The target was a bacterial nucleotidyltransferase.

Target sequence: MAQNPDVRWRQRFENFQQALAQLLGAAELARTRPLSKLEQQGLIQAFEFTHELAWNTLKDFLARRGNTARIYGARDATREAFAADLIEDGQIWMKMLESRNATTHTYDEATADRMTQDILTRYVTEFEKLRDTLNKIGAEEGE

Starting minibinder sequence: MKKMSPEDEEVLEFALIIFDYWSQNLADFIEDFEEDDGGDDEEEFEEEAKYYLSQLLKYFEILVEFLSQ

The two are predicted to dock like this:
């Protein structure tokens, strides 16, 4: 059965929350000890997956609210979400996109270390803020 | 037939789970783009699709490597 827009964004939001939980678990490990190279790759890839679900959740949410802007990718979704006050720090979200795009090519250890630092100190907080924002809105609309 | 170590088995299972997630994400992206007709922004569609494929290639290579042992 085809899903209506309200069901689709909530399904993606649930998937985003599950991905974020995995990312936070990896982030917690990183705070207790240095990660191995394999664990660092896993953290970066968990970030990529969480970001993917985040911007697609934002896309579906905005479409459900009647946003007529065409959103074809993560950059468009970021701009529209910032304009709609769904995300607070557009600069950090644009840095997420830069970090994501850097993984489409082979990257050196220094680049991986910088991404790891950015994930742990900046990006996970922004994902948690988005989770809290969408949970609040979902609860208010379910009244 | 060579037995996999517990560590190798964990890596294979992780790669398979992540590959499945990216496959589903690509399918969802294509479905959403088709419903939005795709319009004027074919260049951004191609950029995003290439990103999805690059992710799938990473995990596919991991799977092939372990299955070829």
């Amino acid at each position: 059965m085809a899903q209506n827009p309200d069901v689709r964004w909530r399904q993606r939001f649930e998937n985003f929350q599950q991905a974020l939980a995995q990312l936070l678990g990896a982030a917690e490990l990183a705070r207790t000890r240095p990660l191995s190279k394999l664990e660092q790759q896993g953290l970066i890839q968990a970030f990529e997956f969480t970001h993917e679900l985040a911007w697609n959740t934002l896309k579906d949410f905005l479409a459900r609210r009647g946003n007529t802007a065409r959103i074809y990718g993560a950059r468009d979704a970021t701009r529209e979400a910032f304009a709609a006050d769904l995300i607070e720090d557009g600069q950090i979200w644009m840095k997420m996109l830069e970090s994501r795009n850097a993984t489409t090519h082979t990257y050196d250890e220094a680049t991986a270390d910088r991404m790891t630092q950015d994930i742990l100190t900046r990006y996970v907080t922004e994902f948690e803020k988005l989770r809290d924002t969408l949970n609040k809105i979902g609860a208010e609309e379910g009244e | 037939m060579k037995k996999m170590s517990p560590e190798d088995e964990e890596v294979l299972e992780f790669a398979l789970i992540i590959f499945d997630y990216w496959s589903q994400n690509l399918a969802d992206f294509i479905e959403d783009f088709e419903e939005d007709d795709g319009g004027d922004d074919e260049e951004e569609f191609e950029e995003e699709a290439k990103y999805y494929l690059s992710q799938l290639l990473k995990y596919f290579e991991i799977l092939v490597e372990f299955l070829s042992q």

All structures and binding effects described here were computed, and however plausible, none was measured.

The first trial, Y21F+Y52N, was predicted to bind better than the starting design. In the binder's first helix, Y21 had rested against target F49, and F21 also reached target E52 and L53, suggesting that a ring without a hydroxyl suited this largely hydrophobic patch. In the second helix, N52 gave up the tyrosine's hydrogen bond to target E52 and only grazed it. Neither mutation could be credited alone, and both entered the parent sequence, the best design so far.

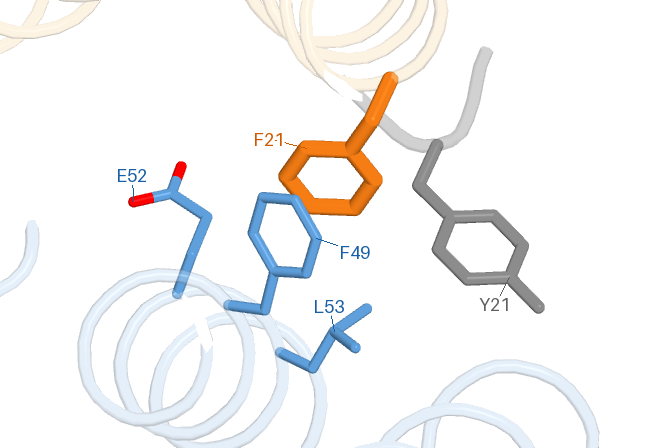
Y21F beside target F49, E52 and L53, with the old side chain in gray, the new one in orange and target residues in blue. In every panel, a dashed line is a polar contact in that particular model; the discussion ignores those that don't recur across predictions.

D36P+E44G+Y51Q+K58H was predicted to bind far worse than the parent sequence and yielded no reliable complex. Binder E44 had lain along target Y72 to D76, Y51 had leaned on target R100 and T104, and K58 had formed a salt bridge with target E48. Replacing these side chains could have cost contacts, while proline and glycine could have weakened the helices.

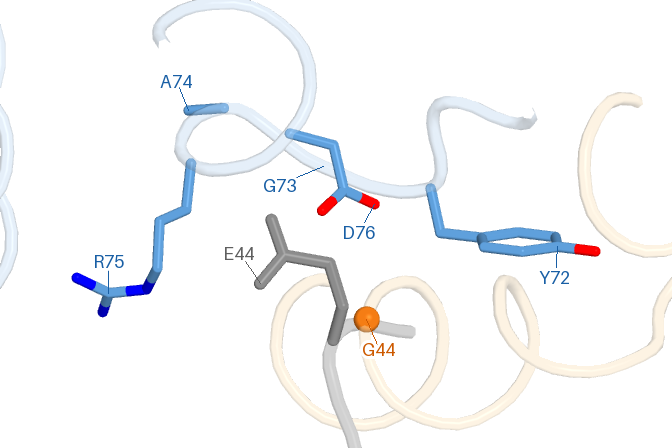
E44G near target Y72 to D76, with the variant laid onto the earlier design's pose.

For E44A+E48N, in the second helix, the prediction was worse binding. A44 lost the glutamate's salt bridge to target R75 and its hydrogen bonds to the nearby target backbone. N48 still lay against target W55 and G73, but traded a salt bridge with target R100 for a hydrogen bond and no longer bonded to the backbone of target A74. Changes at either position might have been responsible.

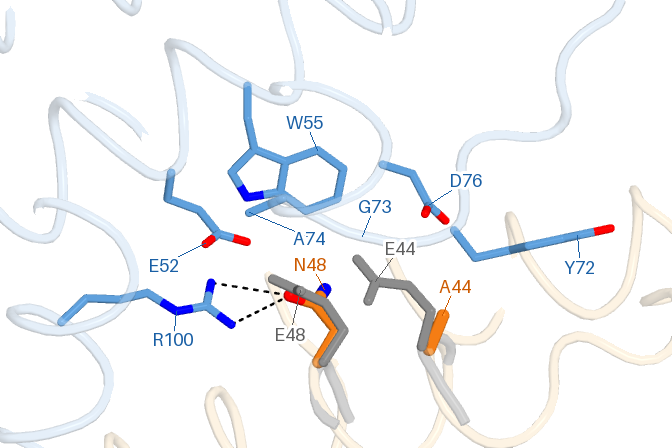
E44A+E48N among target W55, Y72, G73, A74, D76 and R100.

F21M+G38I was also predicted to bind worse, with no dependable placement on the target. Flexible methionine may have been a poor substitute for the flat ring that covered target F49, E52 and L53. Binder G38, in the loop between the helices, had only brushed target R70, but a branched isoleucine could have restricted the loop's shape.

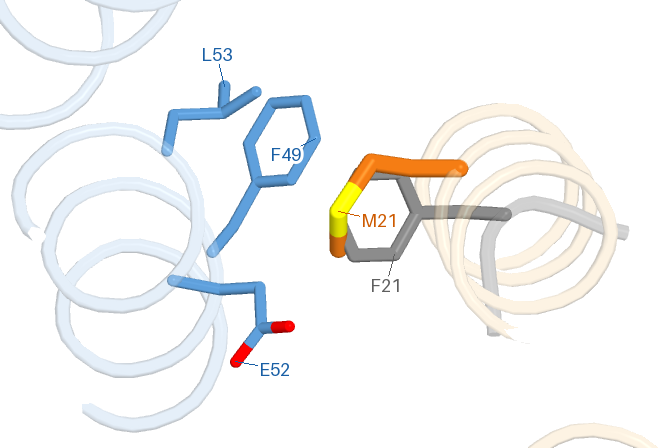
F21M beside target F49, E52 and L53.

The loop mutation D41E left predicted binding about the same. Both residues rested on target Y72, although the glutamate no longer sat close to the like charge of target D76. Elsewhere, binder D32 gained a salt bridge to target R12. These apparent benefits brought no clear advantage, and the parent sequence kept D41.

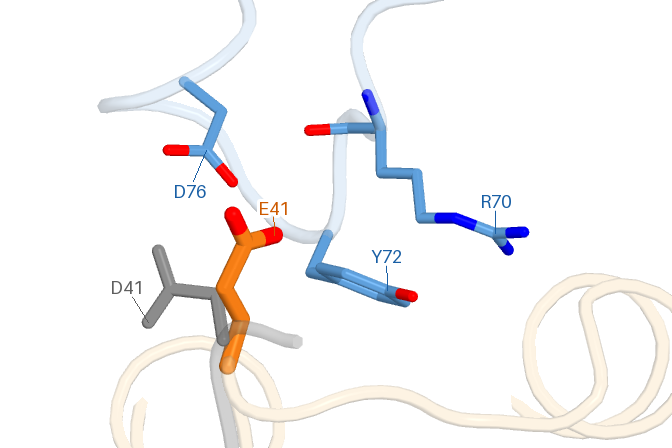
D41E near target R70, Y72 and D76.

Better binding was predicted for I18M+D41G+Y51H+N52Y. The restored Y52 again lay against target E52 and hydrogen-bonded to it, while G41 removed a negative charge near target D76 at the cost of most of its contact with target Y72. M18 kept target F49 but left Q45, and H51 kept target R100 but left T104. Binder Q55 switched its hydrogen bond from target T103 to E48, and binder N25 and K58 lost hydrogen bonds. The restored tyrosine and reduced repulsion plausibly outweighed the losses, though neither was isolated. All four mutations joined the parent sequence.

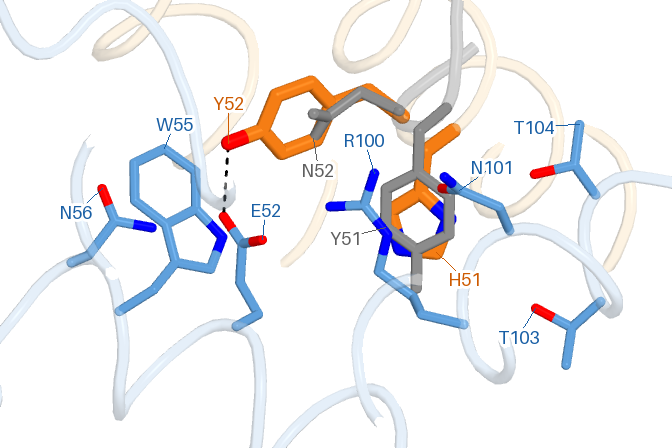
Y51H and N52Y near target E52, W55, R100 and T104.

G41A+E44D was predicted to bind worse. A41 made fuller contact with target Y72, and binder D36 gained a hydrogen bond to that residue. However, the shorter D44 lost the glutamate's packing and hydrogen bonds along target Y72 to D76 while remaining near the negative charge of D76. Keeping the repulsion without the compensating contacts was a likely cost.

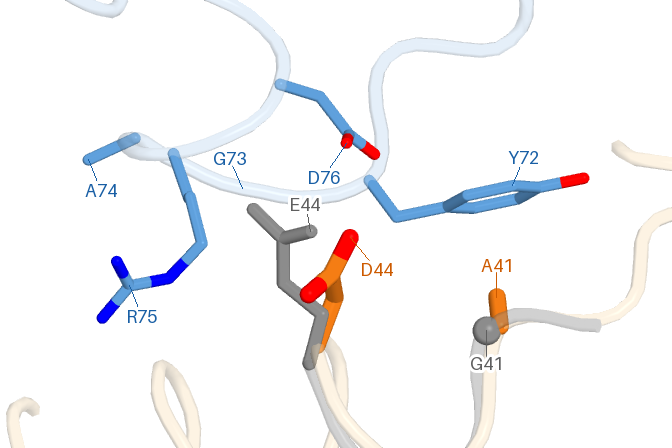
G41A+E44D beside target Y72, G73, A74, R75 and D76.

On its own, D36A was predicted to bind better, and it was carried forward. At the end of the first helix, the aspartate had rested against target R70, whereas the alanine only skimmed target R70 and Y72. The contacts did not explain the gain. Alanine may have stabilized the helix or eased crowding of negative charge in this acidic stretch of the binder.

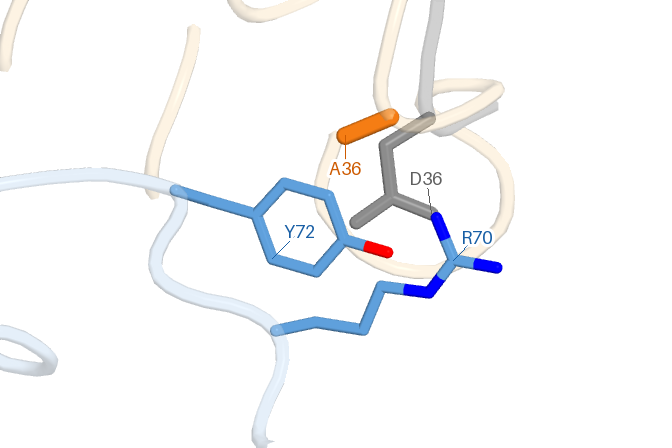
D36A beside target R70 and Y72.

With A36V+Y52R, predicted binding became far worse. V36 made only glancing contact with target Y72. R52 formed a salt bridge with target E52, but also brought its positive charge close to target R100. Meanwhile, binder W22 lost its packing against target E48 and F49, and binder N25 exchanged packing on target E52 for a hydrogen bond. The new salt bridge apparently could not make up for the repulsion and loosened packing, although valine may have contributed too.

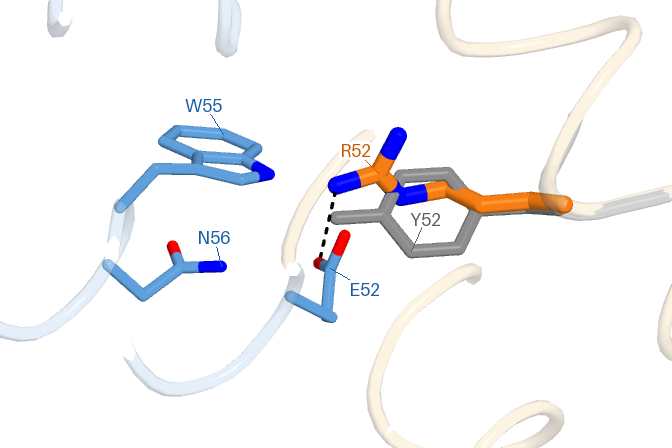
Y52R near target E52, W55 and N56.

F21H+Y52R was likewise predicted to bind far worse, and its position on the target was uncertain. Histidine put a polar ring where phenylalanine had covered target F49, E52 and L53, while arginine again replaced the tyrosine facing target E52. The two results cast suspicion on R52, though it was never tested alone.

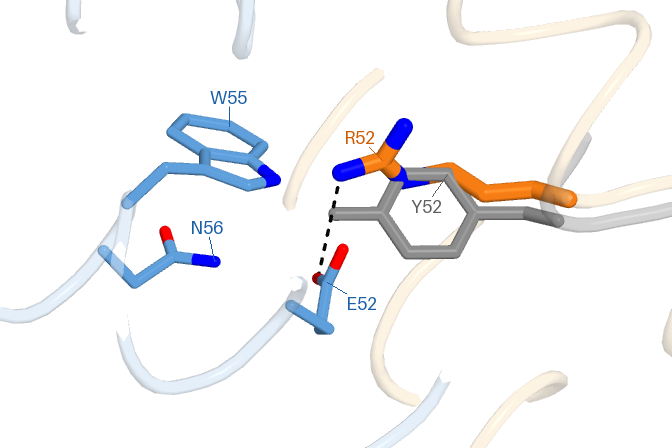
Y52R beside target E52, W55 and N56.

K3P made no appreciable difference to predicted binding. Neither lysine nor proline at this position, in the binder's N-terminal tail, made lasting contact with the target, which probably explained the indifference. The parent sequence stayed as it was.

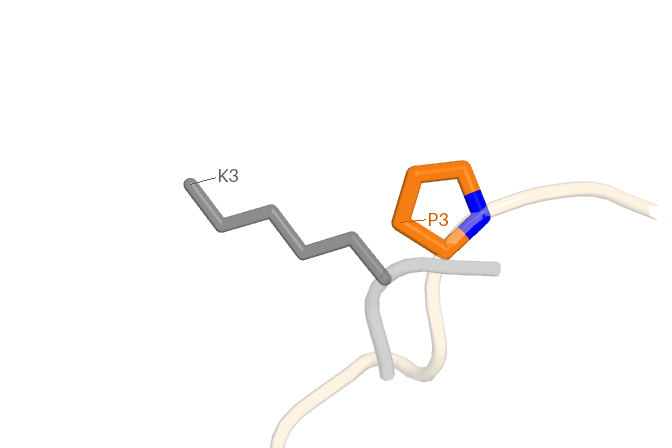
K3P, with no target residue close enough to be drawn.

The combination F14W+M18Q+F33W+Y52L was predicted to bind worse. W14 gained a hydrogen bond to target Q45, but Q18 largely withdrew from target F49, W33 lost the phenylalanine's contact with target Y72, and L52 scarcely reached target E52. Binder W22 also came away from target F49. The likeliest reading was that the added hydrogen bonding did not repay packing lost across the interface.

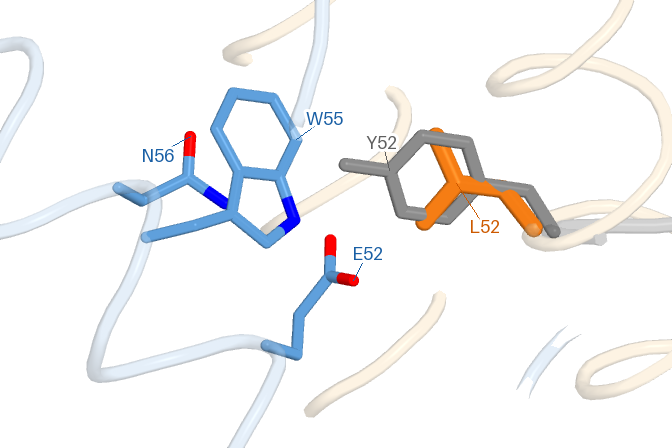
Y52L near target E52, W55 and N56.

Far worse binding was predicted for W22N+D28Q+A36S+E44H, which gave no trustworthy bound arrangement. Binder W22 had spread over target E48, F49 and E52, a surface too broad for asparagine to cover, and D28 had formed a salt bridge with target R12 that neutral glutamine could not keep. Those were plausible causes, but the mutations near target R70 and Y72 could not be excluded.

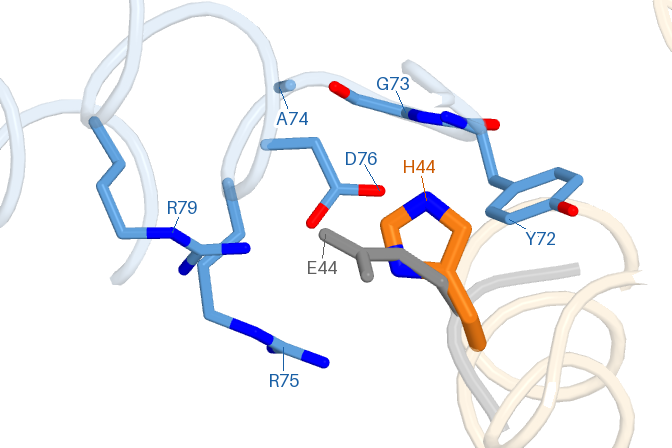
E44H near target Y72 to D76 and R79.

E44A, this time alone, was predicted to bind better and became part of the parent sequence. The glutamate had packed along target Y72 to D76 and hydrogen-bonded to the backbone of D76, but it also sat near that residue's negative charge. Alanine kept only the contact with target Y72. Relief of repulsion, perhaps helped by alanine's preference for helices, seemed to outweigh the lost contacts. This pointed toward E48N in the earlier E44A+E48N result, although E44 in that older parent sequence also had a salt bridge to lose.

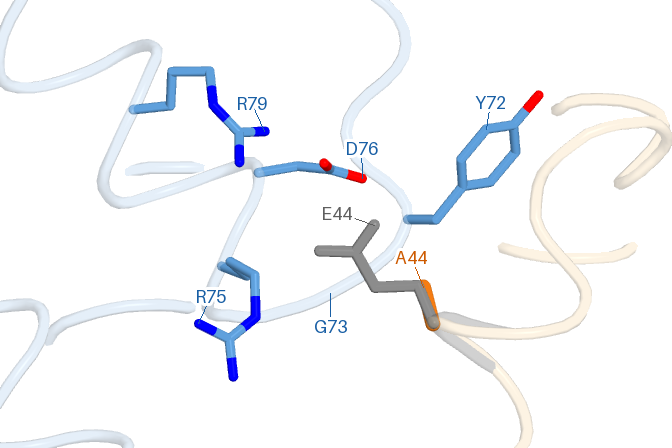
E44A beside target Y72, G73, R75, D76 and R79.

D32E+A36I+D40I+Q55A was predicted to bind far worse. E32 preserved the salt bridges to target R8 and K59 and escaped the like charge of target D60. I36 packed against target R70 and Y72 but lost the backbone hydrogen bond that A36 now made to R70, while I40, like the aspartate, hardly touched target Y72. A55 abandoned the glutamine's hydrogen bond to target E48. Binder Y59 gained contact with target Q45, but binder W22 left target F49. The losses may have mattered, though the mixed changes did not clearly explain so large a drop.

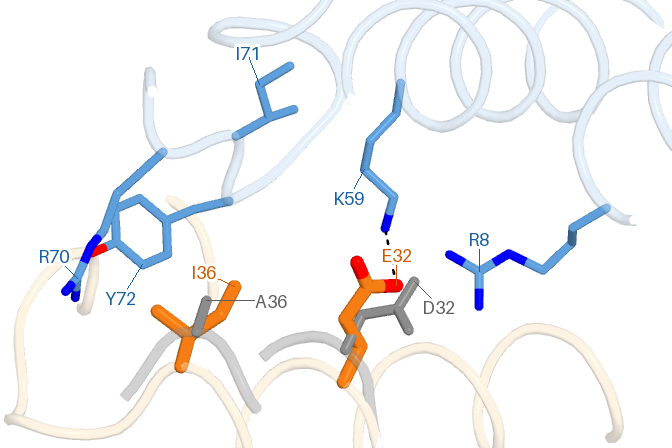
D32E and A36I near target R8, K59, R70, I71 and Y72.

For D8E+E48N, too, predicted binding was far worse. Binder position 8 made no sustained target contact with either side chain. N48 kept the hydrogen bond to the backbone of target A74, but lost contact with target W55 and replaced the salt bridge to target R100 with a hydrogen bond. Binder W22 again slipped off target F49. E48N was therefore the probable cause, suggesting that the glutamate's reach and charge were worth its proximity to the negatively charged target E52.

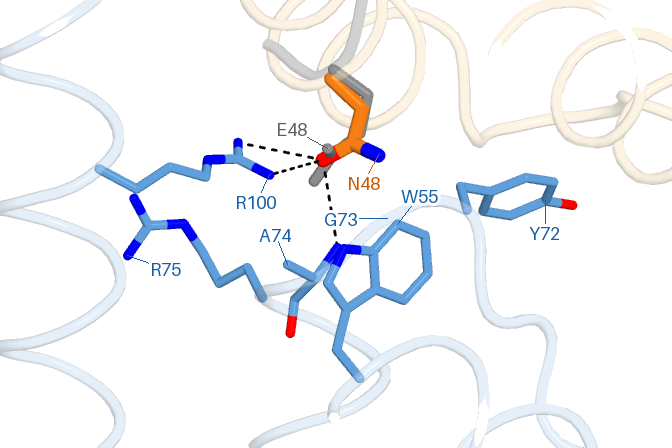
E48N among target W55, G73, A74, R75 and R100.

The best design overall came from the E44A trial and carried I18M+Y21F+D36A+D41G+E44A+Y51H, with Y52 back as it began. It was predicted to bind far better than the starting design, with a confidently modelled interface.

Final sequence: MKKMSPEDEEVLEFALIMFDFWSQNLADFIEDFEEADGGDGEEAFEEEAKHYLSQLLKYFEILVEFLSQ

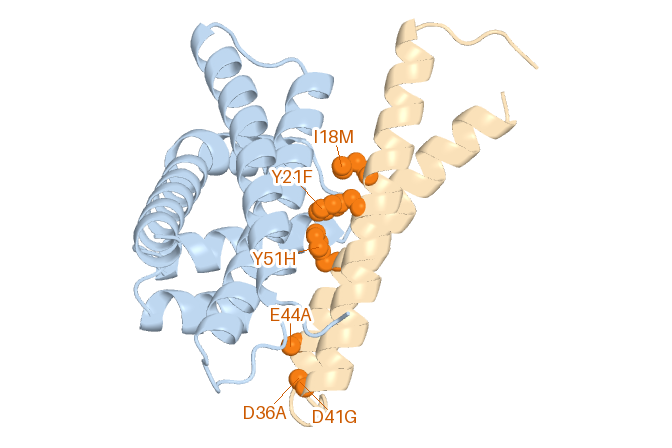
The final complex, with the target in pale blue, the binder in pale orange and side chains that differ from the start as orange spheres.

Taken together, the predictions favored hydrophobic and aromatic side chains over the patch around target F49, supplied by binder M18, F21 and W22, with binder F33 against target Y72. On the second helix, they favored a glutamate at binder position 48, reaching target W55 and R100, and a tyrosine at position 52, both packing against and hydrogen-bonding to target E52. Around this core, binder D28 paired with target R12, D32 with target R8 and K59, E47 with target R75, and Q55 and K58 with target E48, though none of these was tested alone.

Near target R70, Y72 and D76, the predictions favored small, uncharged residues: alanine at binder positions 36 and 44, each supported by a single mutation, and less certainly glycine at 41. The choices to avoid, all inferred from combined mutations, were asparagine at binder position 48, arginine at 52, aspartate at 44, branched side chains at 36, and replacements for F21 or W22. New salt bridges or hydrogen bonds did not rescue predicted binding in designs where binder W22 lost its hold on target F49.